The binder covered a mostly helical, largely nonpolar surface of a MarR family transcriptional regulator, together with an adjoining loop and short strand that carried several charged side chains. It was a helical minibinder of 79 residues.

Target sequence: MSADETGTGDTPWLDAEEQGTWLALVGLMTHLPGALDAQLQRDAGISHFEYQVLAGLSMSPERTLRMSVLAEFAVASLSRLSHTVKRLEKQGWVRRTTDPGDGRCTLATLTDAGWDKVVATAPGHVAEVRRLVFGPLTKAQQRHLREAGRRVNDAVRPDGCPPTG

Starting binder sequence: GETLADQLARESDEEVLRHARRLYREVARAAGRPVRNPDTLEDVVDAMEDLVENAALGAPYFLLPIVVDALREVIRRRR

A model of the two together, with the target as the first chain:
């Protein structure tokens, strides 16, 4: 709703159609992460964030990333990541070592057991993503969501180091 | 923050090419696609993009686009 049309000042309030779109987006940002986390906890005993960490390592050279790189990849603080990696280490899925090229830096490496965990977990997770996101959408809606997501993400992180550069 | 491209850029051209080839071949085999033998980093990355665009990638390989983007950035930095 435009504030100028209502006399409430110079604020460019969202109009009715924009409000509907914004509420749909808020709903996605609020509920979808929780649903995906619930599926992973139920089916694999891990959180969505833990799965993202394991998956990120699985595609990395030698299944190894510096902790700072992994934090950027997982879009998390080093503090949050460190706590998560500690749990994954206790499960035997990740191992931490000191970077031989820079003793101030810690490397995280996915173990063979961690690899097996990712491989075992991924089919159920993909099925849930298909059920919740891609099943309800037409092909056209999927293309529009991809493009809209790209444009909004670019505005949020114009100087960030996104994988899609 | 430090990106995957930053981490890869610390390695020599030969090391990056070796890692990229190994990953490409692993993904191609997992996807049931013909395994080619590209000679340059750019050719490896092109082959990886073909897998991204044309193969159904199972876990964990659906993250391949992120690696492709990082390798493209390394190529750009080294020109």
């Amino acid at each position: 709703m435009s504030a100028d049309e209502t006399g409430t000042g110079d604020t460019p309030w969202l109009d009715a159609e924009e409000q509907g779109t914004w509420l749909a987006l808020v709903g996605l940002m609020t509920h979808l992460p929780g649903a995906l986390d619930a599926q992973l906890q139920r089916d694999a005993g891990i959180s969505h964030f833990e799965y993202q960490v394991l998956a990120g390592l699985s595609m990395s050279p030698e299944r190894t990333l510096r902790m700072s790189v992994l934090a950027e990849f997982a879009v998390a603080s080093l503090s949050r990541l460190s706590h998560t990696v500690k749990r994954l280490e206790k499960q035997g899925w990740v191992r931490r070592t000191t970077d031989p090229g820079d003793g101030r830096c810690t490397l995280a490496t996915l173990t063979d057991a961690g690899w097996d965990k990712v491989v075992a977990t991924a089919p159920g997770h993909v099925a849930e993503v298909r059920r919740l996101v891609f099943g309800p959408l037409t092909k056209a809606q999927q293309r529009h969501l991809r493009e809209a997501g790209r444009r909004v993400n670019d505005a949020v992180r114009p100087d960030g180091c996104p994988p899609t550069g | 923050g430090e990106t995957l491209a930053d981490q890869l850029a610390r390695e020599s051209d030969e090391e990056v090419l070796r890692h990229a080839r190994r990953l490409y071949r692993e993904v191609a085999r997992a996807a049931g696609r013909p395994v080619r033998n590209p000679d340059t980093l750019e050719d490896v990355v092109d082959a990886m993009e073909d897998l991204v665009e044309n193969a159904a990638l199972g876990a964990p390989y659906f993250l391949l686009p992120i690696v492709v983007d990082a390798l493209r950035e390394v190529i750009r930095r080294r020109r």

All structures and changes in binding described here were predicted by computation, and none was observed experimentally. Each mutant was made from the template, the best design up to that point.

## Mutant 1: H19Y and A59P

Together, H19Y and A59P were predicted to improve binding, and the mutant became the template. In the binder's second helix, H19 had hydrogen-bonded to target E62; Y19 bonded instead to the backbone of target M59 and lay against S60 and P61. In a binder loop, P59 kept alanine's contact with target A122 and added V126. Either mutation could have supplied the gain.

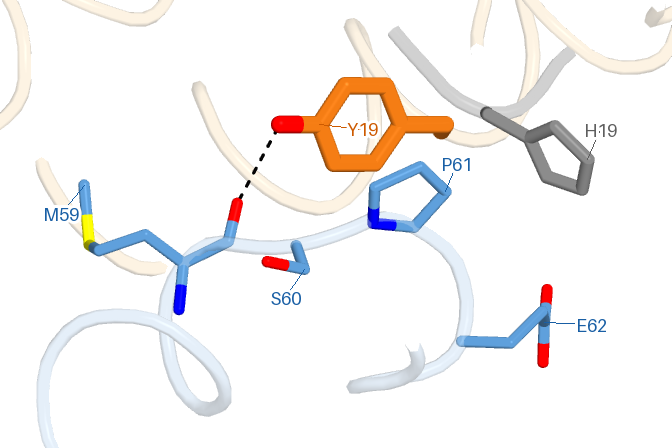
H19Y beside target M59, S60, P61 and E62, with the old side chain gray, the new one orange and target residues blue. Throughout, dashed lines are the polar contacts of just the one model drawn; the discussion ignores those that don't recur across predictions.

## Mutant 2: Q7E and N37D

Predicted affinity fell sharply with Q7E and N37D, and no reliable binding arrangement emerged. Q7, in the binder's first helix, had hydrogen-bonded to the target's strand backbone at T64 and R66, whereas the binder's loop residue N37 had no lasting contact. Glutamate lacks glutamine's hydrogen-bond donor, a plausible cause, although N37D could have contributed.

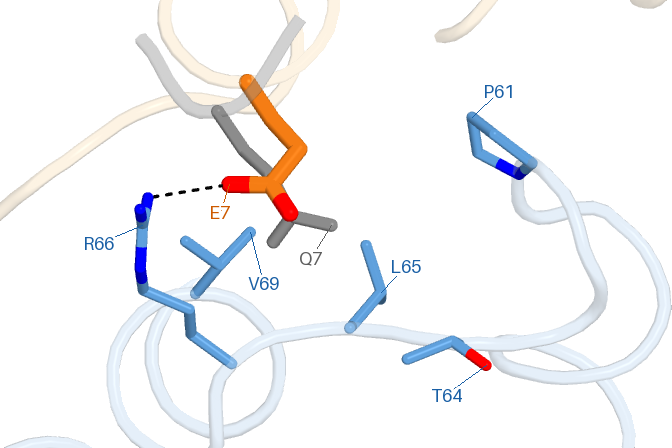
Q7E with target P61, T64, L65, R66 and V69.

## Mutant 3: L8I and E11L

The pair L8I and E11L was predicted to be highly advantageous and was carried forward. Binder I8 rested on target P61 as leucine had, and L11, in the following loop, joined it where glutamate had made no steady contact. Fuller nonpolar cover of the proline may have outweighed the loss of binder R22's salt bridge to target E62 and binder R10's packing against target R66.

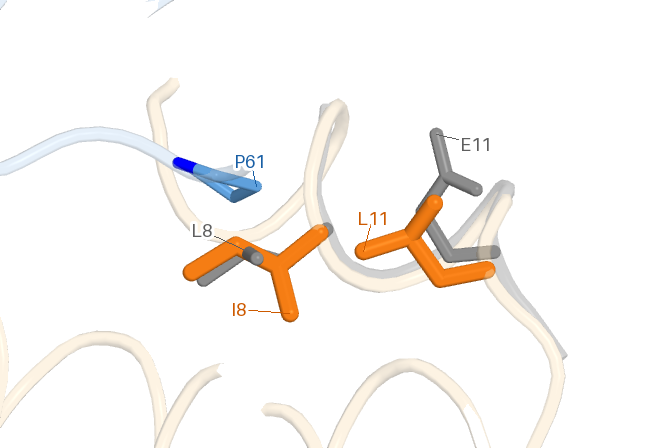
L8I and E11L around target P61.

## Mutant 4: E26D

E26D was predicted to impair binding severely. From the binder's second helix, E26 had formed a salt bridge with target R63 and leaned on W115. Aspartate held neither contact, and binder I8 also left target P61. Since the charge was unchanged, the shorter reach was the likely cause.

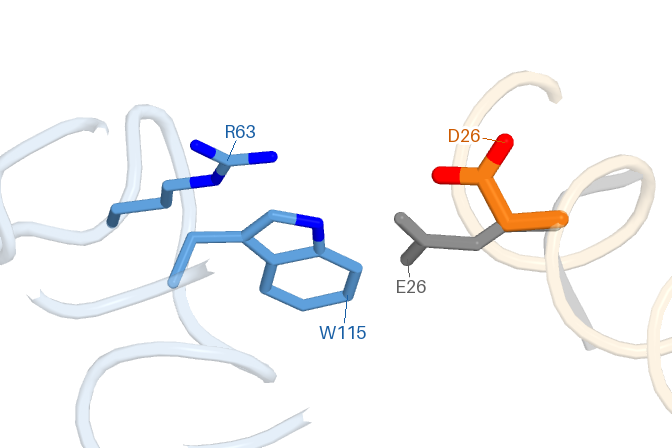
E26D with target R63 and W115.

## Mutant 5: L64F

By the score, L64F was far inferior to the template. L64, in the binder's fourth helix, had packed against target M59, which phenylalanine only grazed. Binder P60 gained target A122 but lost M59, while binder Y61 and I8 lost target W115 and P61, respectively. The rigid ring apparently unsettled the fit well beyond its own site.

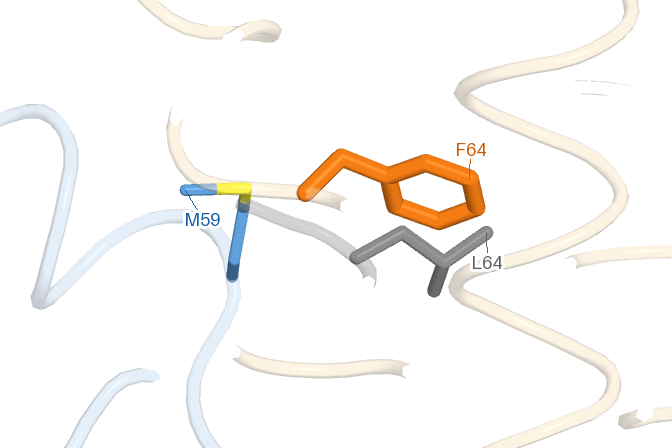
L64F beside target M59.

## Mutant 6: L23W and F62S

Combining L23W with F62S was predicted to be very damaging, and the binder could not be placed with confidence. In the template, L23 of the second helix sat against target M59, while F62 of the fourth had no steady target partner. Tryptophan may have crowded the methionine, or serine may have weakened its own helix.

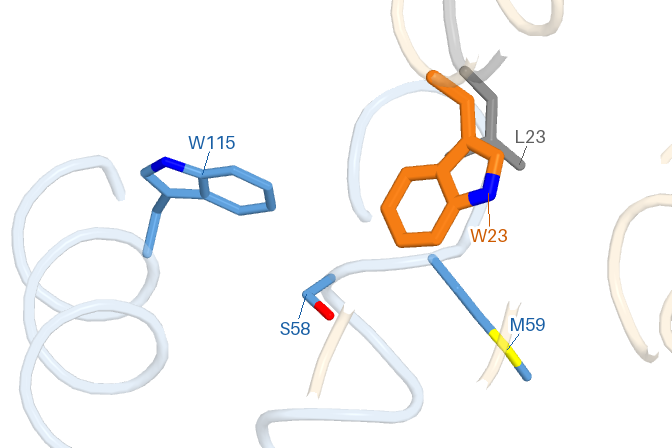
L23W with target S58, M59 and W115.

## Mutant 7: F62W

With F62W, predicted affinity rose, giving a new template. Where phenylalanine had made no persistent contact, the larger indole reached V126 and V129 on a target helix, and this added nonpolar packing probably explained the gain. Elsewhere, binder E2 settled against target R66, and binder Y61 parted from target W115.

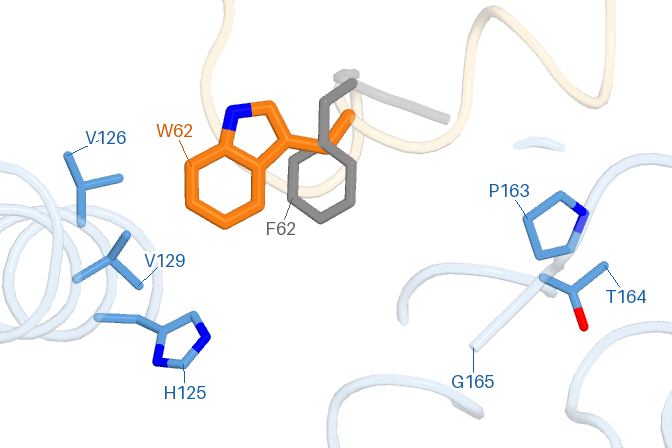
F62W near target H125, V126, V129 and T164.

## Mutant 8: V67I

V67I was predicted to be tolerated, with no clear gain, so the template stood. Both side chains met target M59 from the binder's fourth helix, suggesting that the extra carbon found room but no new partner.

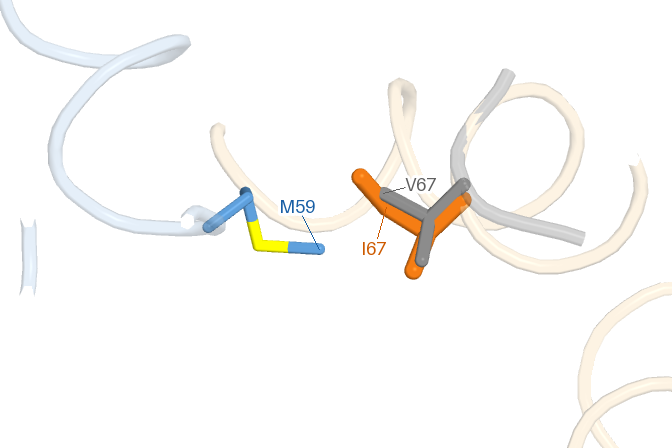
V67I beside target M59.

## Mutant 9: P59I and L63F

The mutations P59I and L63F were together predicted to be very harmful. Binder P59 had touched target Y51, A122 and V126, but isoleucine merely brushed V126. Binder F63 retained target A55 and F73 while trading M59 for G56. Their neighbours P60 and W62 lost target W115 and V126, respectively. A looser loop, an oversized ring or both may have unseated the start of the fourth helix.

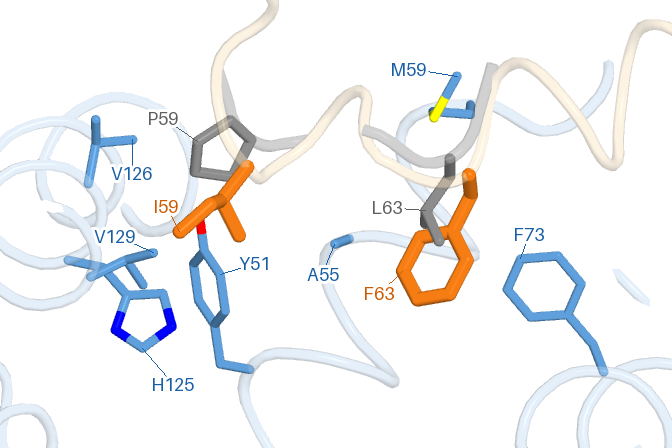
P59I and L63F amid target Y51, A55, M59, F73 and V126.

## Mutant 10: L11Y

Predicted affinity was essentially unchanged by L11Y, which was not adopted. Tyrosine preserved the packing on target P61 and added a hydrogen bond to E62, while binder E2 ceased to pack against target R66. Surface hydrogen bonds compete with water, which may be why this one brought no net benefit.

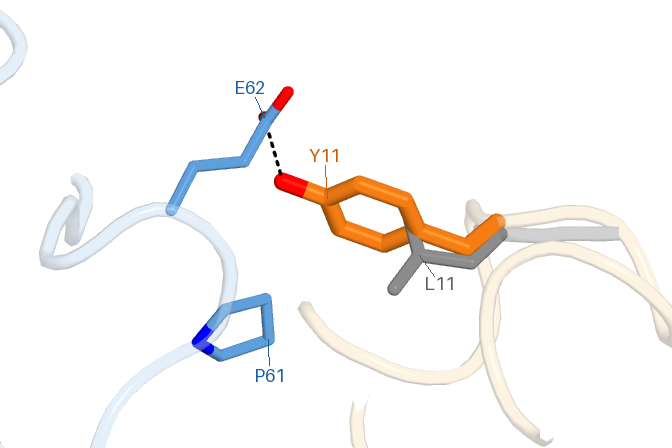
L11Y with target P61 and E62.

## Mutant 11: R10N and W62Y

R10N with W62Y was predicted to impair binding greatly. In the binder's first helix, asparagine removed a positive charge close to target R66, but also most of the packing against it. Binder Y62 failed to hold target V126 and V129. Its resemblance to the earlier phenylalanine suggested that a single ring was too small, though the share due to R10N remained unknown.

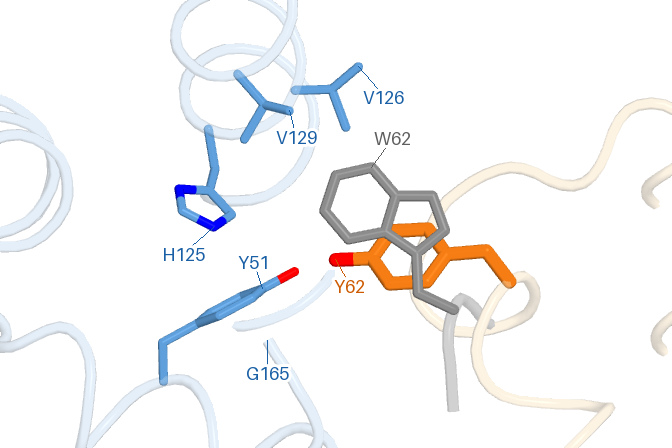
W62Y near target Y51, H125, V126 and V129.

## Mutant 12: L11M and V16L

The mutant bearing L11M and V16L was markedly inferior by the score. Binder M11 still lay on target P61, and position 16, in the second helix, had no steady target contact before or after. The contacts did not explain the decline.

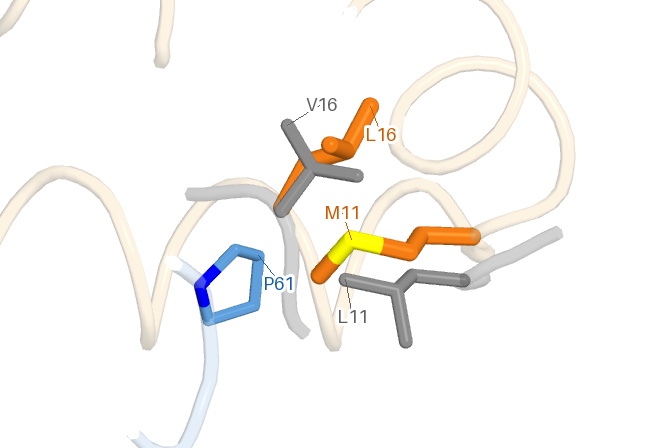
L11M and V16L with target P61.

## Mutant 13: Y19S

Y19S caused a steep fall in predicted affinity. Serine still touched target P61 but lost S60 and the hydrogen bond to the M59 backbone. Binder E2 and I8 also lost their packing on target R66 and P61. Salt bridges from binder R22 and E26 to target E62 and R63, respectively, returned without making up the difference, implying that tyrosine's reach and broad ring mattered more.

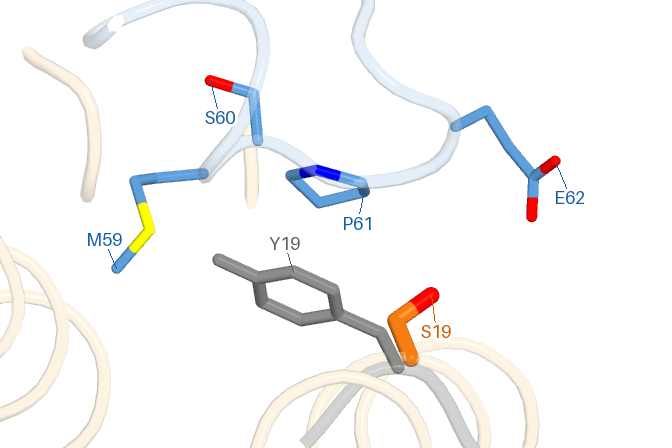
Y19S beside target M59, S60, P61 and E62.

## Mutant 14: L4H and L11V

Introduced together, L4H and L11V were predicted to be severely damaging, leaving no trustworthy model of the complex. L4, in the binder's first helix, had lightly touched target S60, L65 and V69, and binder L11 had covered target P61. A polar histidine near nonpolar residues, a valine too short for the proline, or both could have been responsible.

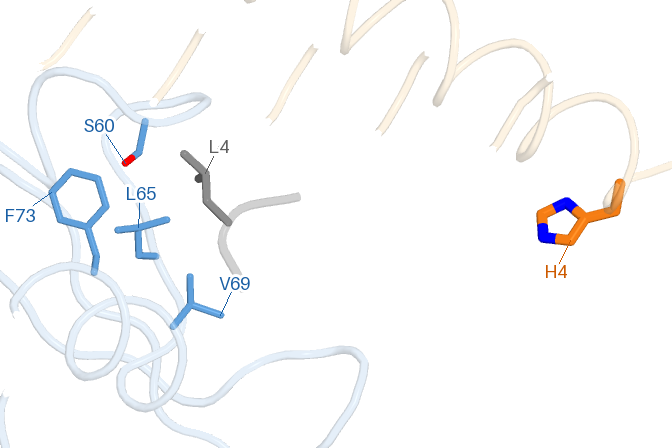
L4H, with the mutant overlaid on the template's pose, near target S60, L65, V69 and F73.

## Mutant 15: L4Y and L63H

L4Y plus L63H was predicted to be harmful. Binder Y4 gained hydrogen bonds to the backbone of target M59 and S60 and packed against S60 and L65. Binder H63 kept target M59 and F73 but lost A55, and binder P60 drew away from target M59. Placing histidine in a nonpolar patch may have cost more than tyrosine returned, but neither mutation was examined alone.

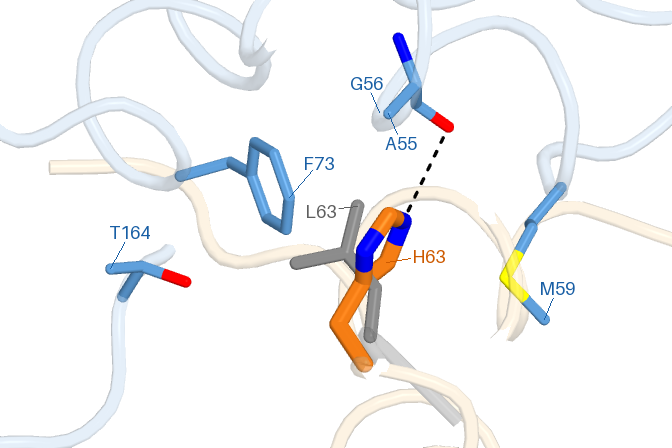
L63H with target A55, G56, M59, F73 and T164.

## What the predictions favored

The best design was mutant 7, carrying L8I, E11L, H19Y, A59P and F62W. It was far superior to the starting binder by the score, and its interface was modelled with confidence.

Final binder sequence: GETLADQIARLSDEEVLRYARRLYREVARAAGRPVRNPDTLEDVVDAMEDLVENAALGPPYWLLPIVVDALREVIRRRR

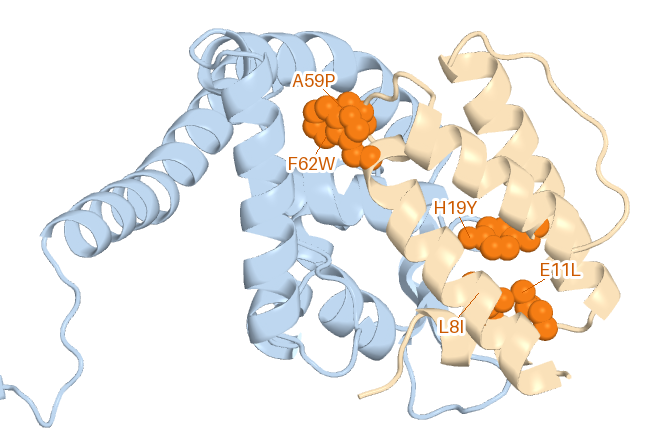
The final complex, with the target pale blue, the binder pale orange and side chains that differ from the start as orange spheres.

The predictions favored a close nonpolar enclosure of target M59, formed by binder L23, P60, Y61, L63, L64 and V67. Leucine suited position 64 far better than phenylalanine, while position 67 accepted valine or isoleucine. Alongside, the preferred binder had proline at 59 against target Y51, A122 and V126, and tryptophan at 62 to reach target V126 and V129.

At the target's loop and strand, the favored side chains were those that hydrogen-bonded to its backbone: tyrosine at binder position 19 and, on less direct evidence, glutamine at 7. Target P61 was well covered by isoleucine at binder position 8 and leucine or tyrosine at 11, and position 26 appeared to need glutamate's length near target W115.

The predictions argued most directly against shortening binder Y19 or E26 and against putting phenylalanine in place of L64. Paired mutations also cautioned against rings at binder positions 23 and 63, a negative charge at 7, loss of the proline at 59 and anything smaller than tryptophan at 62. Extra hydrogen bonds or salt bridges did not by themselves ensure higher predicted affinity, particularly when existing packing was lost.